Minibinder design against a putative structural protein from Halomonas pacifica

The starting design is a 94-residue minibinder that pairs backbone to backbone with two stretches of its target, a putative structural protein from Halomonas pacifica (possibly a single domain of it). All structures here are computed models, and all outcomes are predictions drawn from them, not measurements.

Target: MTVRLTWQDNNADETGHRVYRSTTPMNVASLPAPIAELGANVLAYDDTSAPADTTCYYRVAAVKDDVLAVSSESAINTGTGETVETDL

Starting binder: SIRTVFASGLVAAETEEEAEEKMEKKIEKVIKEFEDKGYEVEAEITEAKAKVYKGGKIYPAVDATMFLTVTSDEPIEVPRNSGSDDFVNMKIQQ

Folding the sequences together gives this model.
């Protein structure tokens, strides 16, 4: 299944972006291995390997000197296409 | 009826204490929004400390995820609030 991520990066420090996916909510203190590592000026990513009929949790991080500016987490069910969250 | 709602956010401030206070207020606001609709709410909250870049500086931050169990005799409506304090604002779709 394909999940499209788009983002805005409000930081001036542009060394890269990482995309994270999990089938459970992710802890910012112990993020899994990223599913993609992208350039600083990249603002979109198509995840073509998302499991079907599964709730997937995503984060995008801007990276500088191993410090992250991480998005809040968003969830989508790949079977229905519906997001399953509200923001804090 | 019963619904489970996932909420997530990341907030930063000048100090860890300020970031923690900001996050606590955001959590209380979301819970109050459901309670104001007359719903019964039970929350499970996980918080983690983080650091984030903003404008070339590193700030202390608090990340929170929350699962709400919302119960009502009426149909349950979930407000779709957008987080305003993300340093990377992401949208997802199929």
């Amino acid at each position: 299944m394909t999940v499209r991520l788009t983002w805005q990066d409000n930081n001036a420090d542009e060394t890269g972006h990482r995309v994270y996916r999990s089938t459970t909510p992710m802890n910012v203190a112990s993020l899994p291995a990223p599913i993609a590592e992208l350039g600083a000026n990249v603002l979109a990513y198509d995840d073509t390997s998302a499991p079907a009929d599964t709730t997937c949790y995503y984060r995008v991080a801007a990276v500088k000197d191993d410090v992250l500016a991480v998005s809040s987490e968003s969830a989508i069910n790949t079977g229905t296409g519906e997001t399953v969250e509200t923001d804090l | 009826s019963i619904r489970t709602v996932f909420a997530s956010g990341l907030v930063a401030a000048e100090t860890e204490e300020e970031a923690e206070e900001k996050m606590e207020k955001k959590i209380e606001k979301v819970i109050k929004e459901f309670e104001d609709k007359g719903y019964e709410v039970e929350a499970e909250i996980t918080e983690a400390k983080a650091k984030v870049y903003k404008g070339g500086k590193i700030y202390p931050a608090v990340d929170a995820t929350m699962f709400l169990t919302v119960t009502s005799d009426e149909p349950i409506e979930v407000p779709r609030n957008s987080g305003s304090d993300d340093f990377v604002n992401m949208k997802i779709q199929q």

The binder's fourth strand runs along target R4 to Q8, with binder V88, M90 and I92 facing a largely hydrophobic surface. Its first strand pairs with the target's tail at T86 and L88, and its first helix rests against target L88. Every swap below is in the binder, and each variant is built on and compared with the incumbent, the best design so far.

Variant 1. S8K+L10I changes the first strand, where S8 hydrogen bonds to the backbone of target E73 and pairs with the tail, and L10 lies against target V70. The variant ranks far lower. It has no dependable modeled pose, so the contacts cannot explain the drop or assign it to either swap.

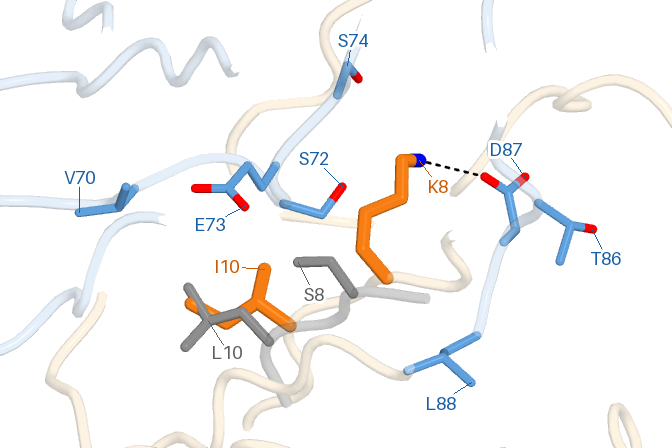
S8K+L10I near target V70, E73, T86 and L88, with old side chains in gray, new ones in orange and target residues in blue. These views use one predicted model apiece and draw its polar contacts as dashes; the description keeps to bonds found in a majority of the models.

Variant 2. F67V+Q94E replaces a ring resting on target P25 and a terminal glutamine that hydrogen bonds to the backbone of target T78 and G81. This pair ranks far below the incumbent, and its placement is uncertain. Valine has less reach, and glutamate cannot donate to backbone carbonyls, so either might contribute.

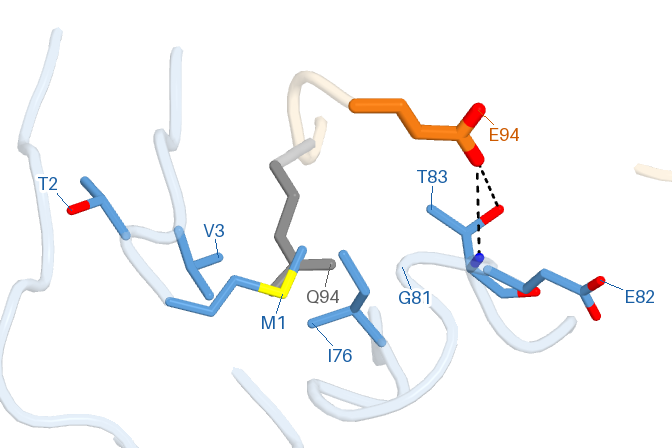
Q94E near target I76, G81, E82 and T83.

Variant 3. S8I+D86L alters the serine beside target E73 and a loop aspartate that hydrogen bonds to target S72. It ranks lower. No reliable complex emerges, though the loss of side-chain hydrogen bonding at both positions is a plausible cause.

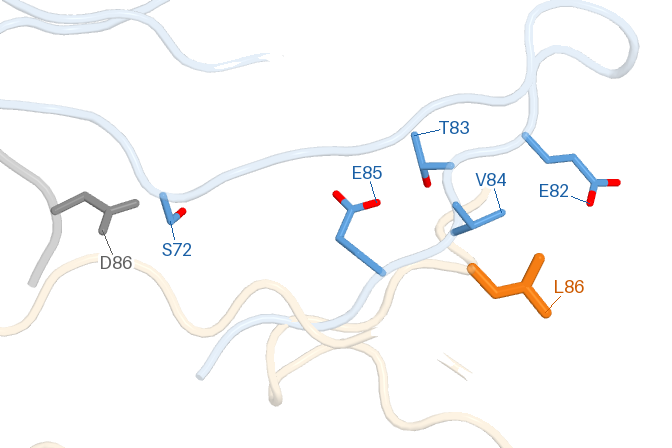
D86L, laid onto the earlier design's pose, near target S72, V84 and E85.

Variant 4. V5I lengthens a first-strand residue that only grazes target T86. The ranking is about the same, and the incumbent stays. I5 settles against target V84 while binder F6 loses touch with target E85, which may amount to an even trade.

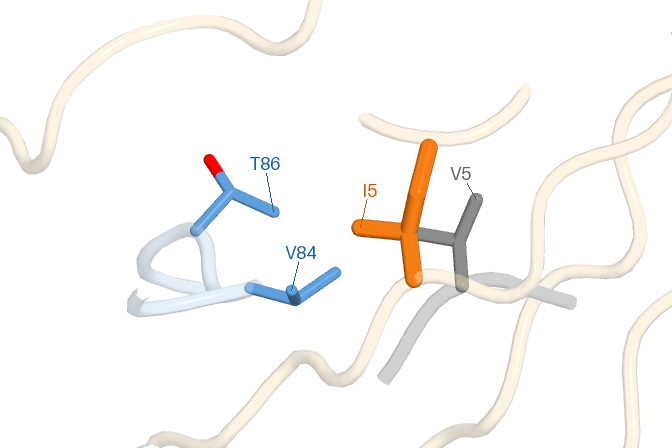
V5I near target V84 and T86.

Variant 5. M66F puts a ring in the third strand, where methionine just brushes target L88. The result ranks far lower, with no trustworthy pose. So faint a contact explains little, but the rigid ring may crowd the binder's own core or the space for the target's tail.

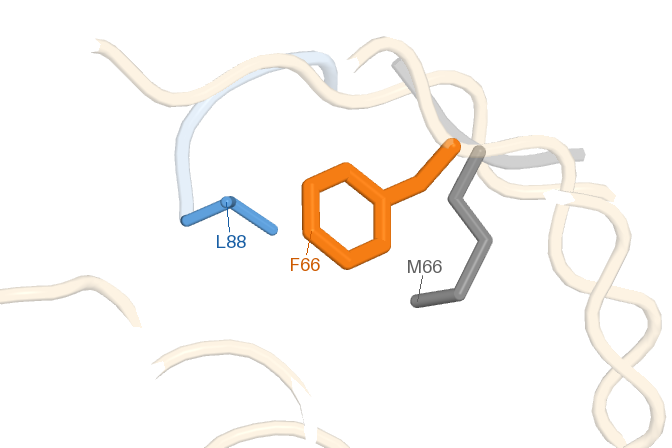
M66F near target L88.

Variant 6. D86T+I92T changes the aspartate bonded to target S72 and an isoleucine nestled among target L5, Y58, S74, A75, I76 and T83. It ranks lower than the incumbent, and the model leaves its position unresolved. A smaller, polar threonine probably suits that hydrophobic pocket poorly, although the effect of D86T cannot be separated out.

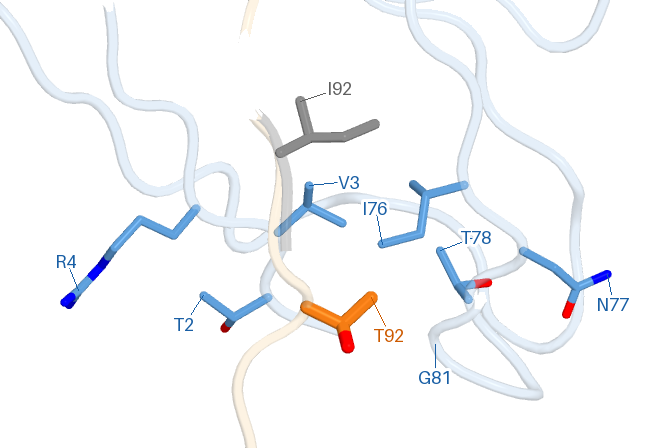
I92T, laid onto the earlier design's pose, near target V3, R4, I76 and T78.

Variant 7. A48Y+Y53I acts on the second strand, where A48 lightly touches target N27 and A29, and Y53 lies across target N11, D13, K64 and V67. The combination ranks lower and has no firm pose. Added bulk at 48 or the loss of the broad ring at 53 could be responsible.

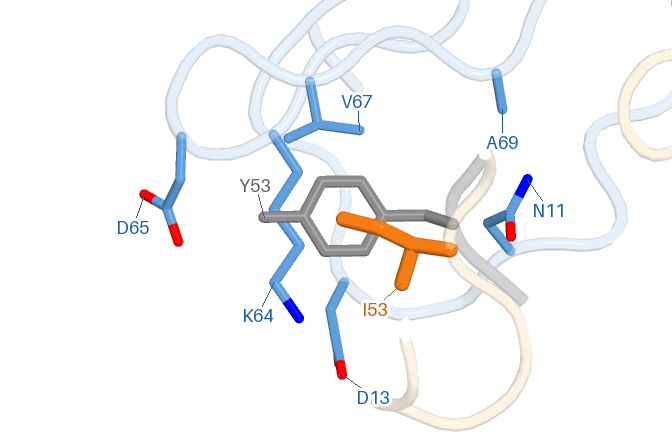
Y53I near target N11, D13, K64 and V67.

Variant 8. V52Q+V88M replaces a second-strand valine that skims target L68 and a fourth-strand valine seated on target W7, V60 and S71. It ranks far higher and becomes the incumbent. Q52 meets target A69 and hydrogen bonds to the backbone of target V70, while M88 keeps the old contacts and extends to target D9, A61, A62, A69 and V70. The longer side chains seem to fill space that valine cannot reach, outweighing the contacts lost from binder L10 to target V70 and binder G83 to target D87. Neither swap can be credited alone.

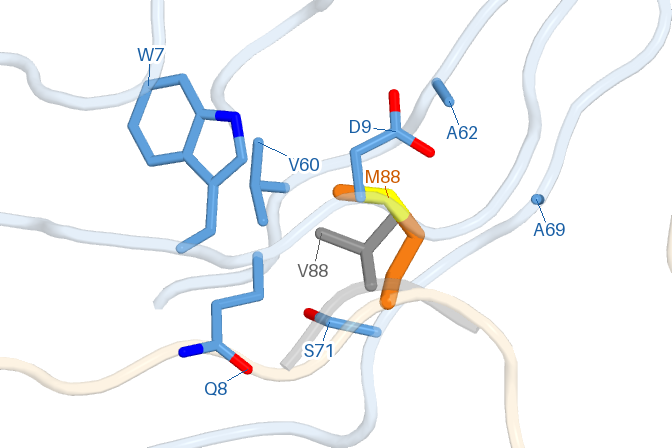
V88M near target W7, D9, V60, A62, A69 and S71.

Variant 9. Q52I+M88I revisits the glutamine bonded to target V70 and the methionine spanning target W7 to A69. The isoleucine pair ranks lower. I52 has no such hydrogen bond and only skims target L68, I88 falls short of target D9, A62 and A69, and binder Y53 slips off target D13. Hydrophobicity alone appears unable to replace reach and a polar tip.

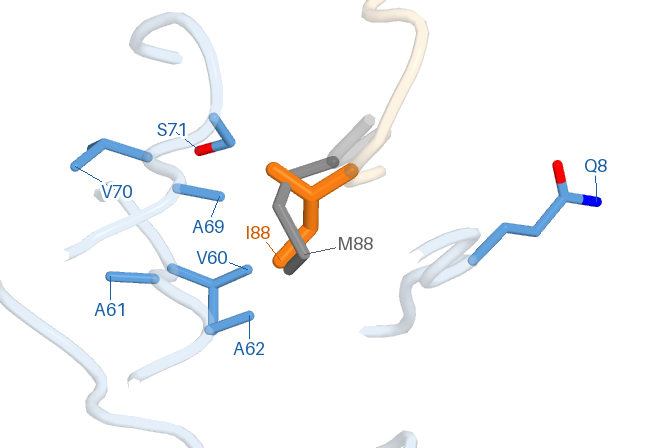
M88I near target V60, A61, A62, A69, V70 and S71.

Variant 10. S8I+S84Y changes the serine bonded to the backbone of target E73 and a loop serine in marginal contact with target L88. This one ranks far lower, without a credible pose. Both variants carrying S8I lose ground, hinting that a branched hydrocarbon is unwelcome in this polar spot, but each has a second swap.

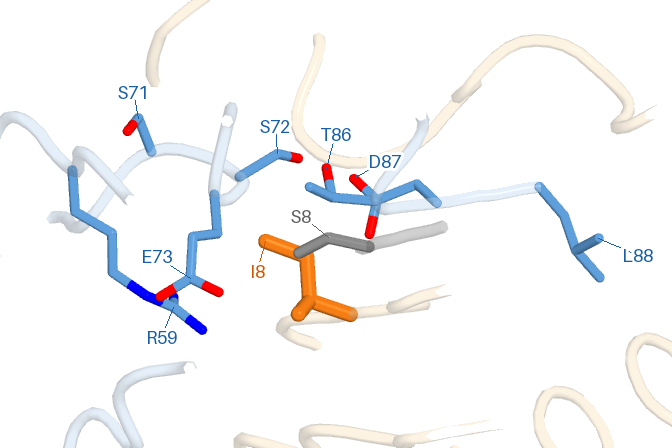
S8I near target S72, E73, T86, D87 and L88.

Variant 11. F6R+S8K replaces a first-strand ring lying on target Y57, E73, A75 and E85, along with the serine bonded to target E73. The variant ranks higher and takes over as incumbent. R6 still rests on target Y57 and A75 and adds salt bridges to target E73 and E85. K8 hydrogen bonds to target S72 and S74 and forms a salt bridge with target D87. Elsewhere, binder L10 meets target S72 and binder F67 leaves target P25. Positive charge plausibly complements this acidic patch, though S8K also appears in variant 1, so its value may depend on R6 or the swaps at 52 and 88.

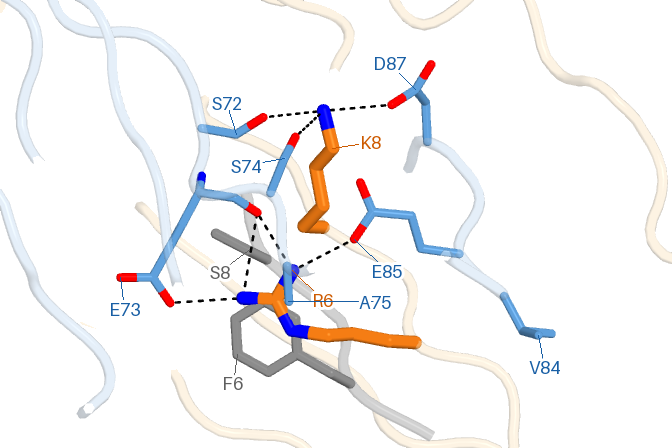
F6R+S8K near target S72, E73, S74, E85 and D87.

Variant 12. L10I alters the leucine that now sits against target S72. It ranks higher, and the swap is carried forward. I10 touches the same serine, and the small shifts elsewhere do not explain the gain. Isoleucine's preference for strands may help, but the same swap is part of variant 1, so it does not guarantee a better ranking in every setting.

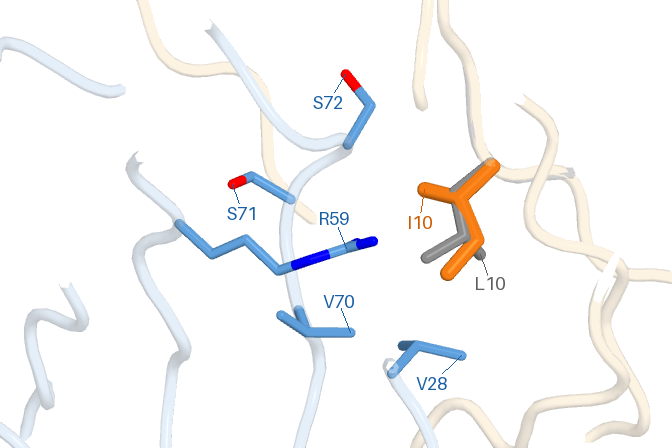
L10I near target V70, S71 and S72.

Variant 13. R6Y exchanges the arginine that bridges target E73 and E85 and rests on target Y57 and A75. Tyrosine ranks far lower. It keeps only contact with target E85 and the backbone pairing with target T86. Binder K8 turns to target E73, giving up its bonds to target S72, S74 and D87. This single swap suggests that R6 both satisfies the glutamates and leaves K8 free for its own partners.

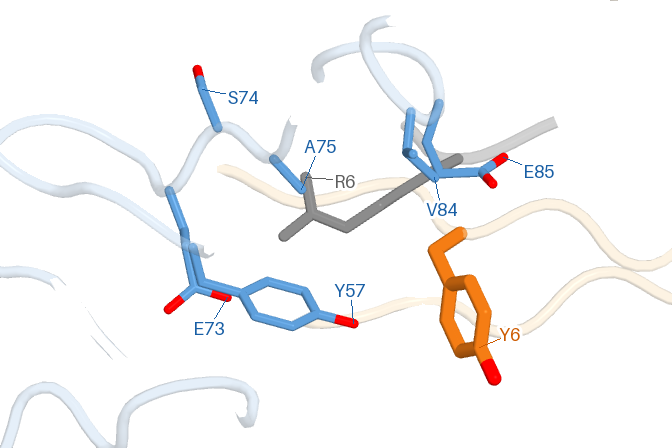
R6Y near target Y57, E73, A75 and E85.

Variant 14. R3S+R6Q removes an arginine at the fringe of target V84 and the one paired with target E73 and E85. The ranking is far lower. S3 has no lasting target contact, Q6 retains only backbone pairing with target T86, and binder K8 again switches to target E73. A neutral amide seems a poor substitute for the charge at 6, though R3S may add to the loss.

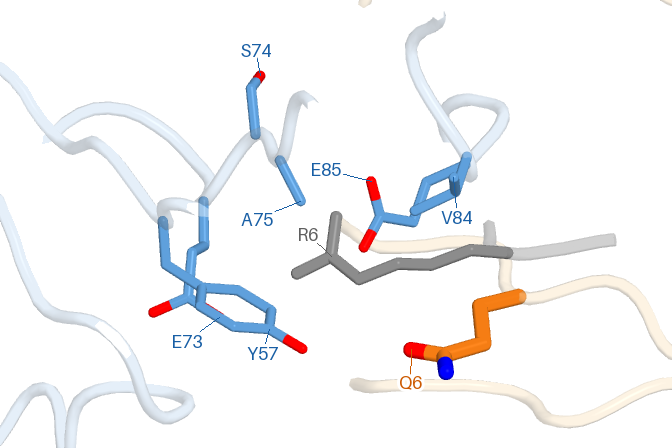
R6Q near target Y57, E73, A75 and E85.

Variant 15. R6N+Q93K changes the same salt-bridging arginine and a fourth-strand glutamine whose backbone pairs with target R4. Against the incumbent, it ranks far lower. K93 keeps that pairing and adds side-chain contact with target R4. N6 touches target E85 but forms no salt bridge, and binder K8 shifts as before. The recurring pattern points to position 6, although lysine beside target R4 could also be unfavorable.

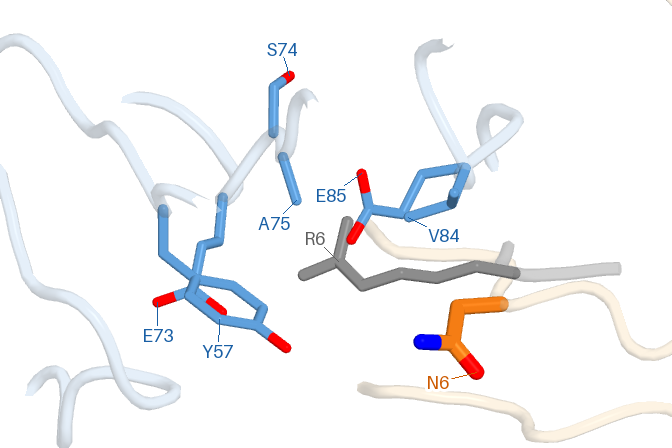
R6N near target Y57, E73, A75 and E85.

Variant 16. Q52N+M90G shortens the glutamine bonded to target V70 and a methionine bedded on target L5, W7, Y58, R59 and V60. The variant falls far lower in rank. N52 preserves the glutamine's contacts, whereas G90 only grazes target T6, W7 and S74. The emptied hydrophobic site is the likelier cause, and glycine may also loosen the strand.

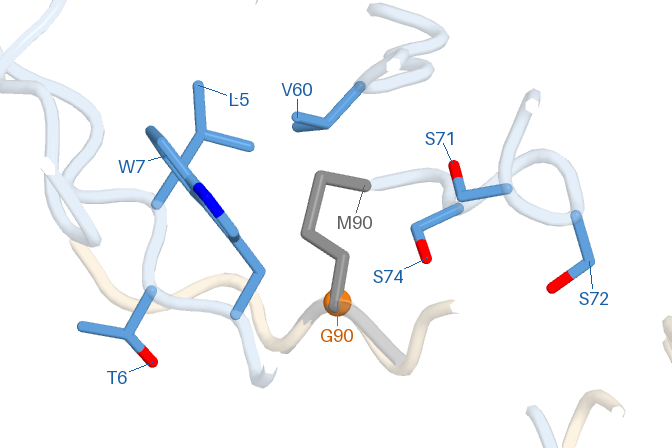
M90G near target L5, W7, V60 and S74.

Variant 17. K8H+M90V replaces the lysine bonded to target S72, S74 and D87 and the methionine covering target L5, W7, Y58, R59 and V60. It ranks far lower. H8 hydrogen bonds to target R59 and the backbone of target E73, but loses the salt bridge and the pairing with target T86. V90 reaches only target W7 and V60. Lost charge and a less filled pocket may both count.

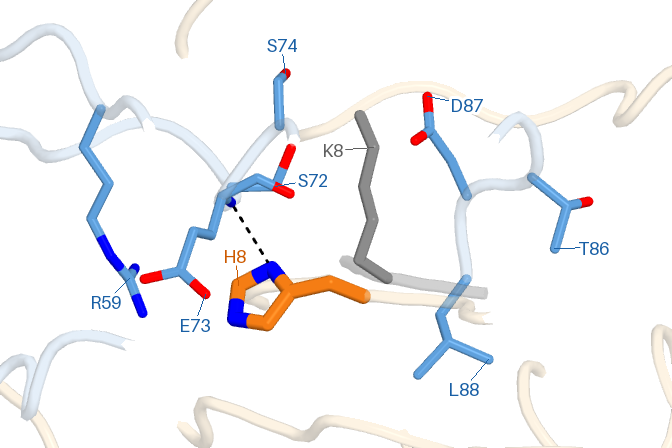
K8H near target R59, S72, E73, S74 and D87.

The best design overall is variant 12, which carries F6R+S8K+L10I+V52Q+V88M. It ranks far higher than the starting design, and its interface is predicted with confidence.

Final binder: SIRTVRAKGIVAAETEEEAEEKMEKKIEKVIKEFEDKGYEVEAEITEAKAKQYKGGKIYPAVDATMFLTVTSDEPIEVPRNSGSDDFMNMKIQQ

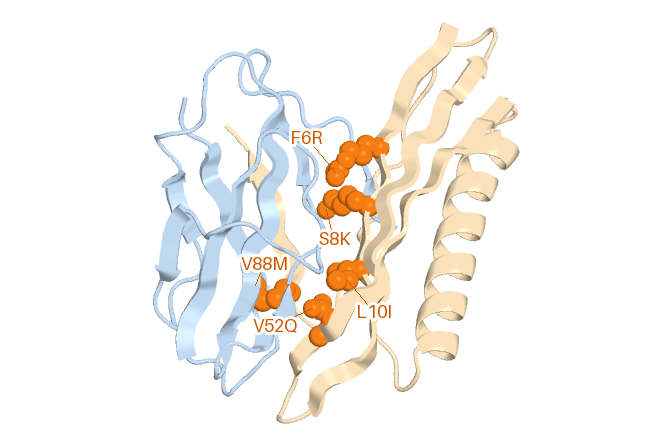
The whole final complex, with the target in pale blue, the binder in pale orange and side chains that differ from the start as orange spheres.

For this target, the predictions favor a binder that pairs its backbone with both the R4 to Q8 strand and the tail, enclosing target L88 with a helix. Along the binder's fourth strand they favor sizable hydrophobic side chains: methionine at 88 and 90 over target W7 and V60, and isoleucine at 92 by target L5, Y58 and I76. On its second strand they favor an amide at 52 that can reach the backbone of target V70, with tyrosine kept at 53. Most of these preferences rest on paired swaps.

The acidic patch of target E73, E85 and D87 is predicted to suit long, positive side chains. Arginine at binder position 6 has the clearest support, accompanied by lysine at 8 and, in that setting, isoleucine at 10. The predictions argue against replacing that arginine with a neutral residue or putting phenylalanine at 66, and more tentatively against isoleucine or histidine at 8 and smaller or shorter side chains at 88, 90 and 92.